The target is a virulence factor domain-containing protein from Pseudomonadota: MAALTIVSWRGIPAQVIVKQGRKSAKVLLSPRFQHAIDRAAMRAGKGGSEAYMADWQRGAPRECGDDLQAEAEAEAARIEARFDDEALKRLVRQKGLACPA

The starting binder is an antibody Fv, numbered sequentially along each chain: VH: QVQLVQSGAEVKKPGSSVKVSCKASGYSDLANIIHWVRQAPGQGLEWIGVIFEESGEAAYNQKFKGRATITADKSTSTAYMELSSLRSEDTAVYYCARVGFDYSTLTETPEVWGQGTLVTVSS VL: QIQLTQSPSSLSASVGDRVTITCSASSSVYSVYWYQQKPGKAPKAWIYKTSNLESGVPSRFSGSGSGTDYTLTISSLQPEDFATYYCQQQDYEPLTFGGGTKVEIK

Predicted structure:
Amino acid sequence: MAALTIVSWRGIPAQVIVKQGRKSAKVLLSPRFQHAIDRAAMRAGKGGSEAYMADWQRGAPRECGDDLQAEAEAEAARIEARFDDEALKRLVRQKGLACPA
Amino acid sequence: QVQLVQSGAEVKKPGSSVKVSCKASGYSDLANIIHWVRQAPGQGLEWIGVIFEESGEAAYNQKFKGRATITADKSTSTAYMELSSLRSEDTAVYYCARVGFDYSTLTETPEVWGQGTLVTVSS
Amino acid sequence: QIQLTQSPSSLSASVGDRVTITCSASSSVYSVYWYQQKPGKAPKAWIYKTSNLESGVPSRFSGSGSGTDYTLTISSLQPEDFATYYCQQQDYEPLTFGGGTKVEIK
């Protein structure tokens, strides 16, 4: 079984990684996700390199099928659909936090 | 290996503006984080601001907000720092510094500094 | 803004000496960075994230610390180590540097 993880900055996804043994597939989300991450980091006062990097995280791995690229692309498509521009704008206003503090 | 080459020294009058360029040589697919720092003669280092090259988003030291503008042109691998309303205390060497970041591995490249650009403000 | 106070501001030492430079933050930070600067040259990144040596930095250099108190140590000073050393914090805007410590030959 392969394992799928999502790499995010706080609550904003950036890429999907699927691994099986020594093999992997990686899919970057569209540029609007990185733009949102950077704007959220600015709002959070995390423009310094170390502070920004400290909030990157890998989500818990999830089992998936053995077609690594297809699994990564399918998950990336789901994320693209789930996070429309309004969802990303809301996350930016919330400094990348999925649940407002 | 990335090298940063800055524009040449400038002599400016008070009240004018200066725009310093910082060109990265070498090929890189990594995201670049570019800082601007200055050093007055015989003094320490002072951070001006940062730009995330991919998004164009910038942040500034509040001391320079309203006078400093940091931009980047990804197509030429060049960052710019413009400082307006110059005063004699703005006389300094202006440095750019770059860190590359690999989002897939969450790792950074070694920090590289440009050679510096002397800006002299005198009446 | 976080002020970084370096001590001493300058020191004179002989080749072979053990040198310790301190960097004290006005409030807690997660790590500091160290830079070496020789006269007329740009600063060079030297130690990142408190204790990690940049590529090409000799093993006689070390960094340590946490919270508000950080140190750079040179176990056996060499002729090429005479320079000014700066600490920096990158955790909170604005990013700030220490005032520098000039290491001179005795």

All structures and effects on binding described here are computed predictions, not measurements.

The first trial is VH F52N+E57Q, in CDR-H2. In the starting design, which serves as the reference, F52 rests against target D38, M42 and Y52, and E57 against target D38 and R39. Carrying both mutations, the binder is predicted to be weaker than the reference. No reliable pose emerges. Losing a nonpolar side chain beside target M42 and Y52 is a plausible cause, but the two effects cannot be separated.

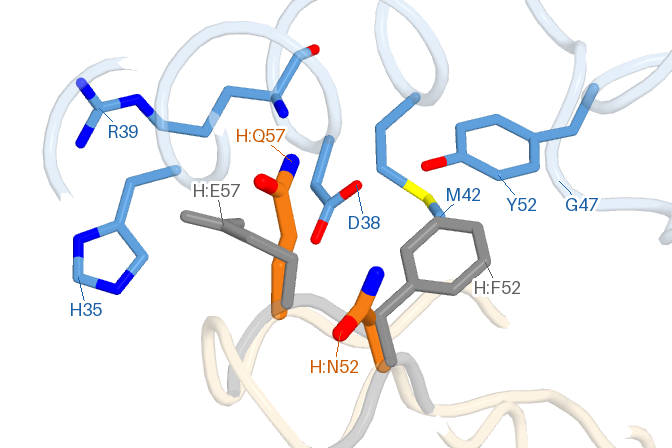
VH F52N+E57Q laid onto the reference pose near target D38, R39, M42 and Y52, with old side chains gray, new ones orange and target residues blue. Here and below, any dashes link polar atoms that lie close in one sampled model; a bond that most other predictions lack is treated as absent in the text.

VH S55E changes a serine that lies against helical target residues H35 and D38 and hydrogen-bonds to the latter. In this variant, predicted recognition is poorer than in the reference. The binding geometry is uncertain, but glutamate probably suits the site badly because it replaces a small hydrogen-bond donor with a negative charge beside an aspartate.

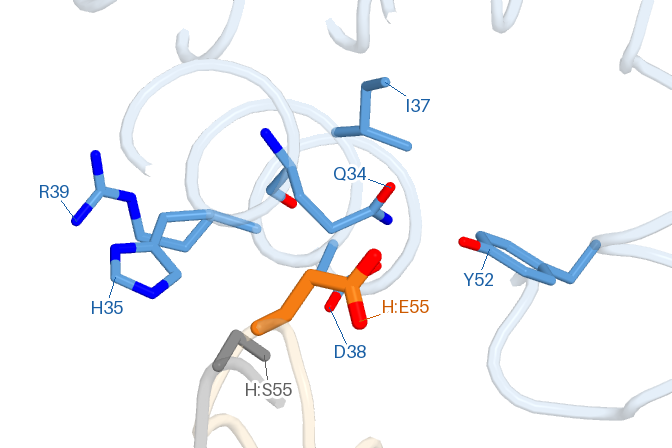
VH S55E laid onto the reference pose near target H35, D38 and R39.

VL E93Q alters a CDR-L3 residue that touches target loop residues G45 and G47 and hydrogen-bonds to the G47 backbone. The sequence containing it is predicted to bind more tightly and becomes the reference. Glutamine keeps the hydrogen bond and the G45 contact but no longer packs against G47, and VL Y33 loses its packing with target E50. These contacts do not explain the gain, though shedding negative charge may help.

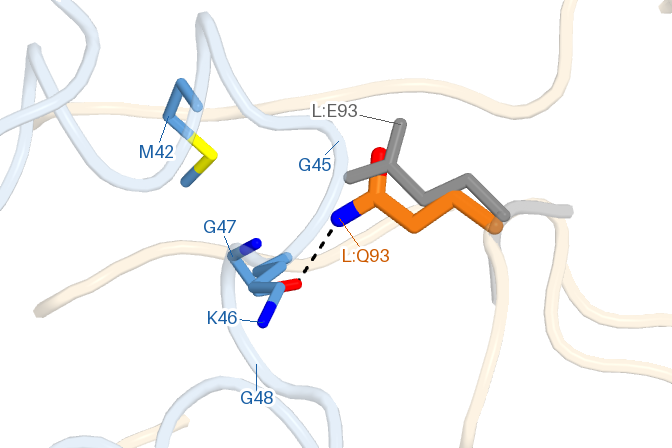
VL E93Q beside target G45, K46 and G47.

The next trial is VH F52K + VL S31T. The phenylalanine contacts target D38, M42, G47 and Y52, while the serine only grazes target E50. Evaluated together, the mutations hurt predicted binding. The model cannot place this variant reliably. Burying a charged lysine is the likelier liability, although neither change is tested alone.

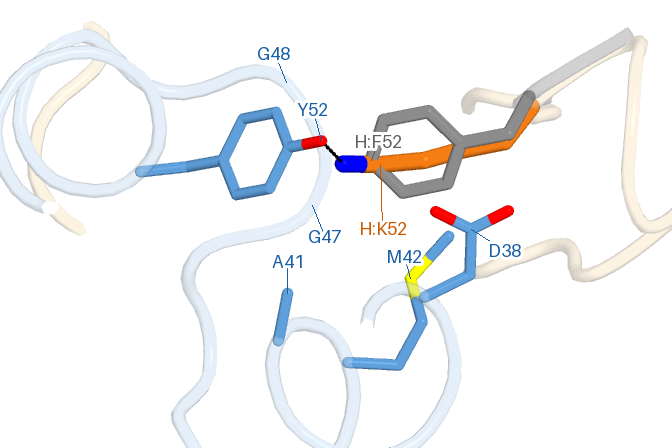
VH F52K among target D38, M42, G47 and Y52.

VH V50Y enlarges a CDR-H2 residue just within reach of target M42, G47 and G48. Introduced into the binder, it leaves predicted affinity about the same and is not kept. Tyrosine packs against all three and hydrogen-bonds to the G47 backbone. Other VH contacts appear, but VL Q90 and Q93 lose contacts with target E50 and G45, respectively, so gains and losses may cancel.

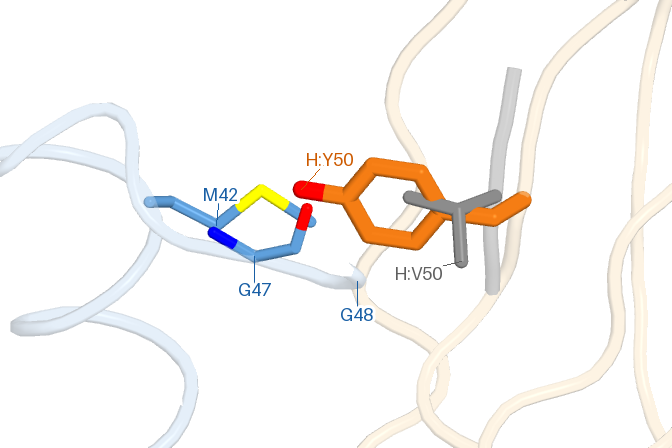
VH V50Y facing target M42, G47 and G48.

VH F52Y + VL Q90D adds a hydroxyl to the ring lying against target D38, M42, G47 and Y52, and replaces a glutamine whose backbone bonds to that of target E50. With this pair, the binder is expected to be weaker than the reference. The tyrosine keeps the packing and bonds to the target K46 backbone, while the aspartate bonds to the backbone of target S49 and E50. Burying polar groups, or placing an acid against E50, may cost more than these bonds return.

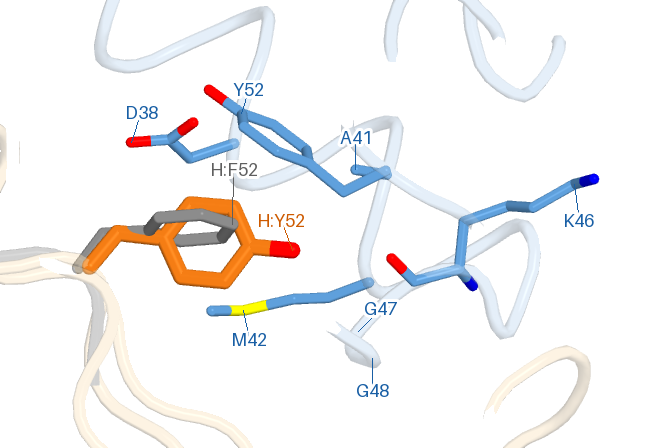
VH F52Y with target D38, M42, K46 and Y52.

VH S55N+L106P replaces both the serine bonded to target D38 and a CDR-H3 leucine resting on target strand residues W56 and Q57. In this variant, modelled recognition is far poorer. No dependable pose is found. Proline could distort CDR-H3 and asparagine could fit badly against the helix, and either might dominate.

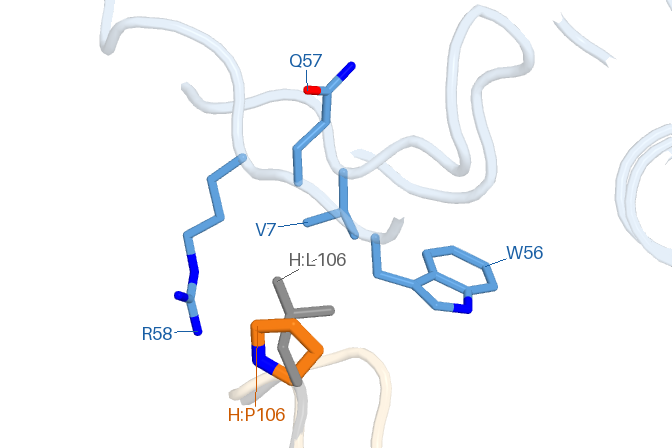
VH L106P laid onto the reference pose near target W56, Q57 and R58.

VH E57K reverses the charge of a residue that, in the current reference, touches target D38 and forms a salt bridge with target R39. The sequence containing it is predicted to bind far more loosely. Its contacts cannot be assigned with confidence, but turning attraction to R39 into repulsion is a likely explanation.

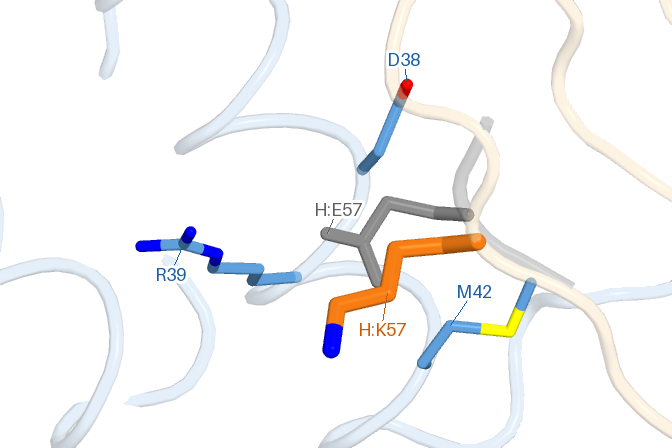
VH E57K beside target D38, R39 and M42.

VH S104E changes a CDR-H3 serine that hydrogen-bonds to target K26 and, through its backbone, to target R58. On evaluation, it neither helps nor hurts predicted binding appreciably, and the reference stands. Glutamate forms a salt bridge with K26 and keeps the backbone bond. Exchanging one polar interaction for another may yield little once the cost of desolvating the charges is paid.

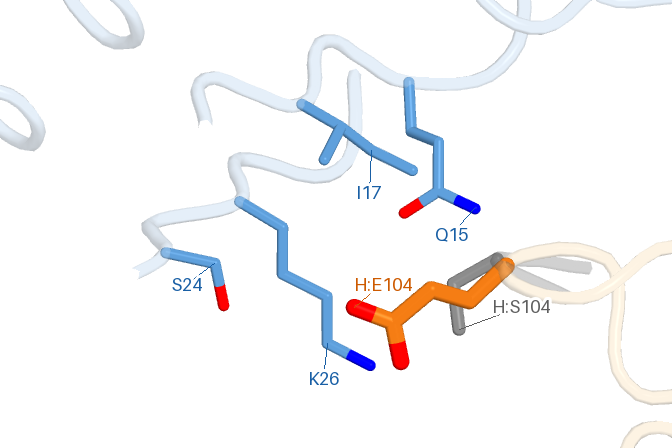
VH S104E near target Q15, I17 and K26.

VH L106W puts a much larger side chain in place of the leucine on target W56 and Q57. Introduced alone, it severely compromises predicted affinity. The complex has no trustworthy pose. Since both residues are hydrophobic, the indole's size or shape is the probable difficulty.

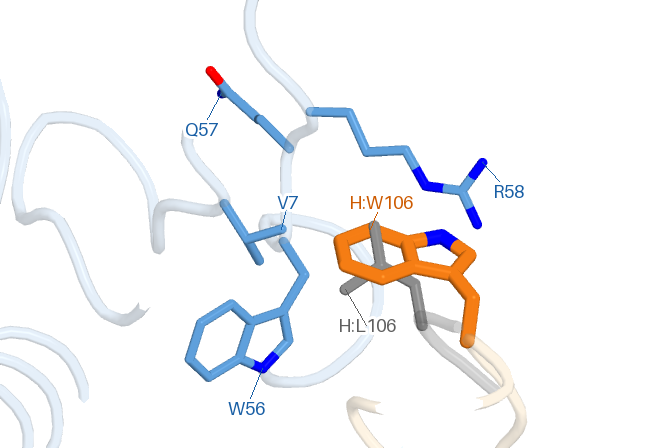
VH L106W with target V7, W56, Q57 and R58.

VH A59I enlarges a CDR-H2 alanine that meets target M42. Carrying it, the binder is predicted to be far weaker than the reference. Its placement is unresolved, but the result suggests that the space against M42 admits a methyl group and not a branched chain.

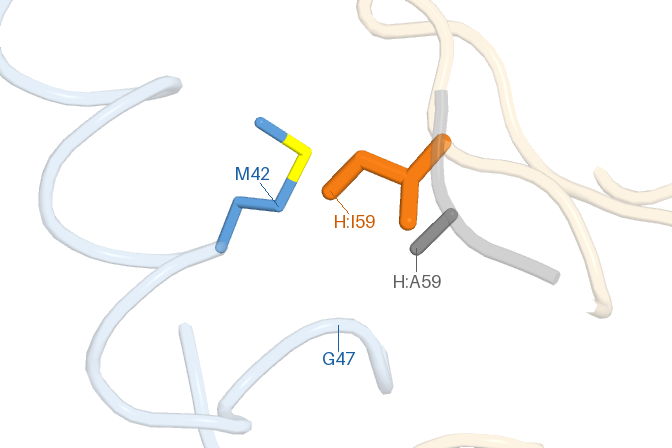
VH A59I next to target M42 and G47.

VH F52L substitutes an aliphatic side chain for the ring contacting target D38, M42, G47 and Y52. In this variant, predicted recognition is improved, and it becomes the reference. Leucine retains those partners, while VH I33 gains packing with target G48 and VH E57 with target M42. A smaller residue that is still nonpolar may let its neighbours settle closer.

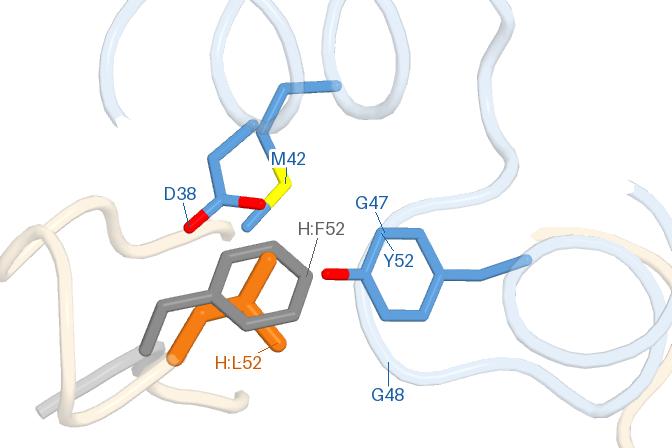
VH F52L among target D38, M42, G47 and Y52.

VL D91Y replaces a CDR-L3 aspartate that only brushes target S49, E50 and A51. The sequence containing it binds more tightly in the prediction and is the new reference. Tyrosine packs against E50 and A51. Target E50 gains a hydrogen bond from VL S31 but loses one from VL Y33 and its salt bridge with VL K49, while CDR-H3 gains contacts with target Q15 and Q34. Added packing and the removal of an acid near E50 probably outweigh the losses.

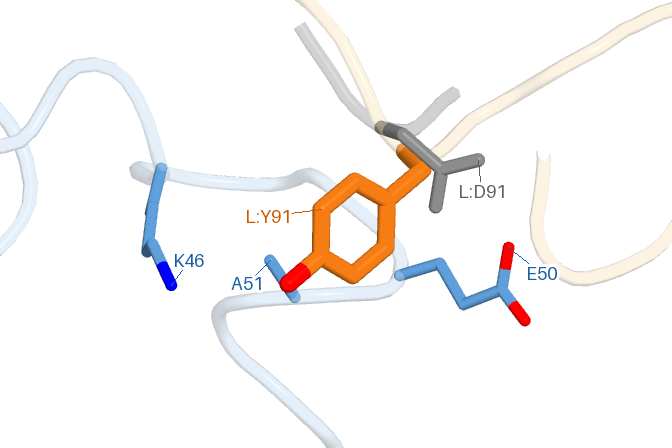
VL D91Y beside target K46, E50 and A51.

VH S104L + VL Y91L removes the serine now bonded to target Q15, K26 and R58, and the ring lying on target E50 and A51. Evaluated as a pair, the mutations hurt computed binding. VH L104 touches target I17 but makes none of the serine's bonds, and VL L91 trades the ring's packing for a backbone bond to target S49. Either loss could account for the decline.

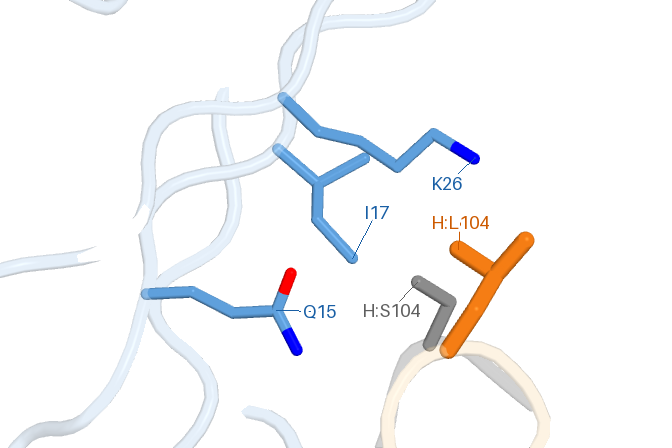
VH S104L near target Q15, I17 and K26.

VH A31L+Y103I changes a CDR-H1 alanine with no consistent target contact and a CDR-H3 tyrosine that touches target Q34 and W56, hydrogen-bonding to Q34. Introduced together, they improve predicted affinity, and both enter the reference. L31 packs against Q34 and W56, and I103 against target Q15 and W56. Fuller nonpolar coverage of the tryptophan is a reasonable explanation, though neither mutation can be credited alone.

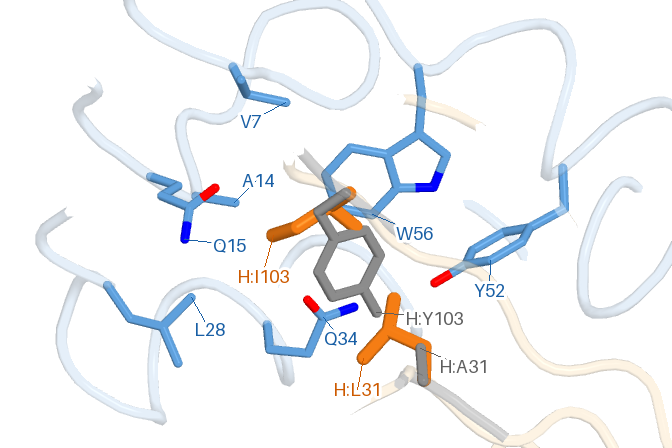
VH A31L+Y103I around target Q15, Q34 and W56.

VH T105Y alters a CDR-H3 threonine in marginal contact with target R58. Carrying it, the binder is expected to be little different from the reference, which is retained. Tyrosine also only skims R58, suggesting that this side chain contributes little to the interface.

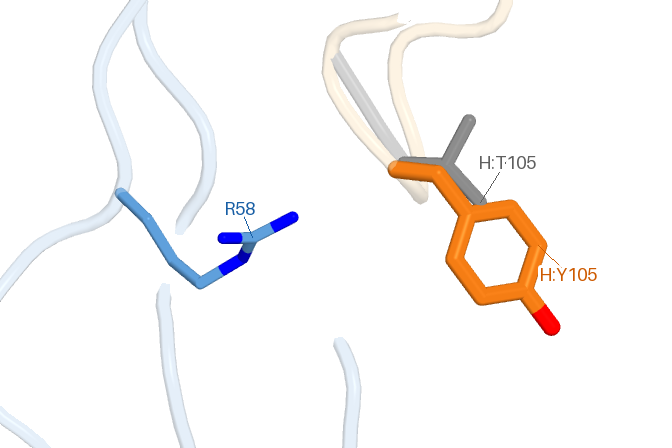
VH T105Y near target R58.

VH I33L shifts the branch point of a CDR-H1 side chain packed against target G48 and Y52. In this variant, predicted recognition roughly equals that of the reference, and isoleucine stays. Leucine keeps Y52 and touches target S49 instead of G48, with neighbouring contacts rearranging. The site appears to tolerate either shape at this size.

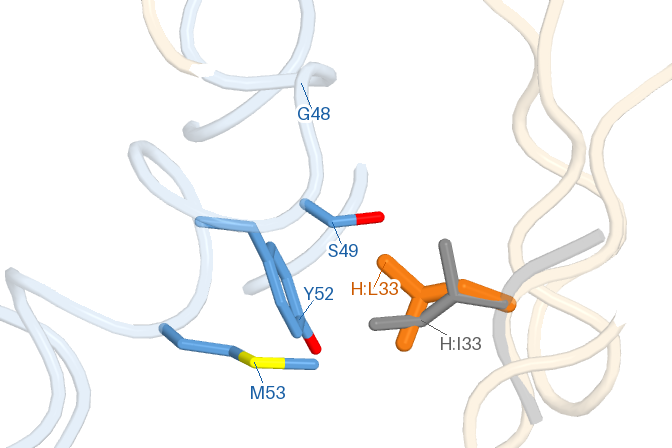
VH I33L with target G48, S49 and Y52.

VH I33A shortens the same isoleucine, on target G48 and Y52, to a methyl group. The sequence containing it is predicted to bind more loosely. Alanine scarcely reaches G48 and loses Y52, while VH V50 and L52 lose their packing with target G48 and Y52, respectively. Bulk here seems to support the surrounding contacts as well as its own.

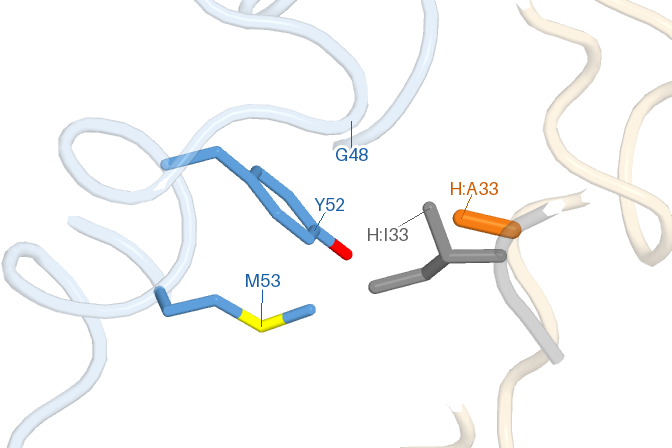
VH I33A with target G48, Y52 and M53.

The best design of the series carries VH A31L+F52L+Y103I and VL D91Y+E93Q. It has a confidently modelled interface and is predicted to bind far better than the start.

Its sequence is: VH: QVQLVQSGAEVKKPGSSVKVSCKASGYSDLLNIIHWVRQAPGQGLEWIGVILEESGEAAYNQKFKGRATITADKSTSTAYMELSSLRSEDTAVYYCARVGFDISTLTETPEVWGQGTLVTVSS VL: QIQLTQSPSSLSASVGDRVTITCSASSSVYSVYWYQQKPGKAPKAWIYKTSNLESGVPSRFSGSGSGTDYTLTISSLQPEDFATYYCQQQYYQPLTFGGGTKVEIK

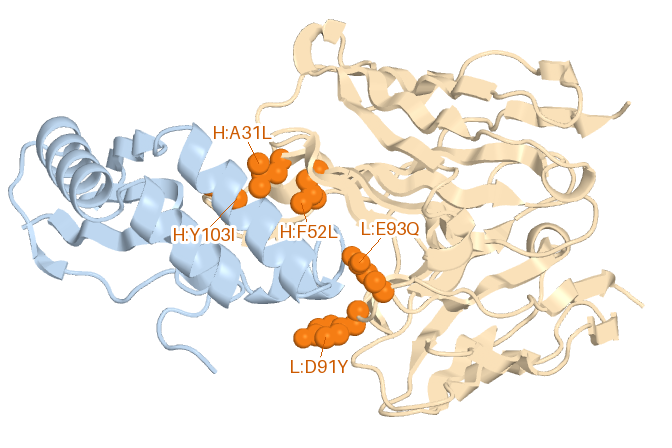
The final complex, with the target pale blue, the binder pale orange and side chains that differ from the start as orange spheres.

Against this target, the predictions favor well-fitted nonpolar side chains over target M42, Y52, M53 and W56. Around M42 and Y52, that means leucine at VH 52, isoleucine or leucine at VH 33, and a small alanine at VH 59. Target W56 is covered by VH L31, F101, I103 and L106, with F101 also reaching M53. More bulk at VH 59 or 106 is strongly disfavored, and truncating VH 33 is also costly.

Around this core, the predictions favor matched polar groups: serine at VH 55 for target D38, glutamate at VH 57 beside target R39, and serine or glutamate at VH 104 for target K26. Along target G45 to A51, they prefer tyrosine at VL 91 and glutamine at VL 93 to acidic residues. They argue against glutamate at VH 55 and lysine at VH 57 and, less surely because the evidence comes from paired mutations, against polar groups at VH 52, proline at VH 106 and an acid at VL 90 beside target E50.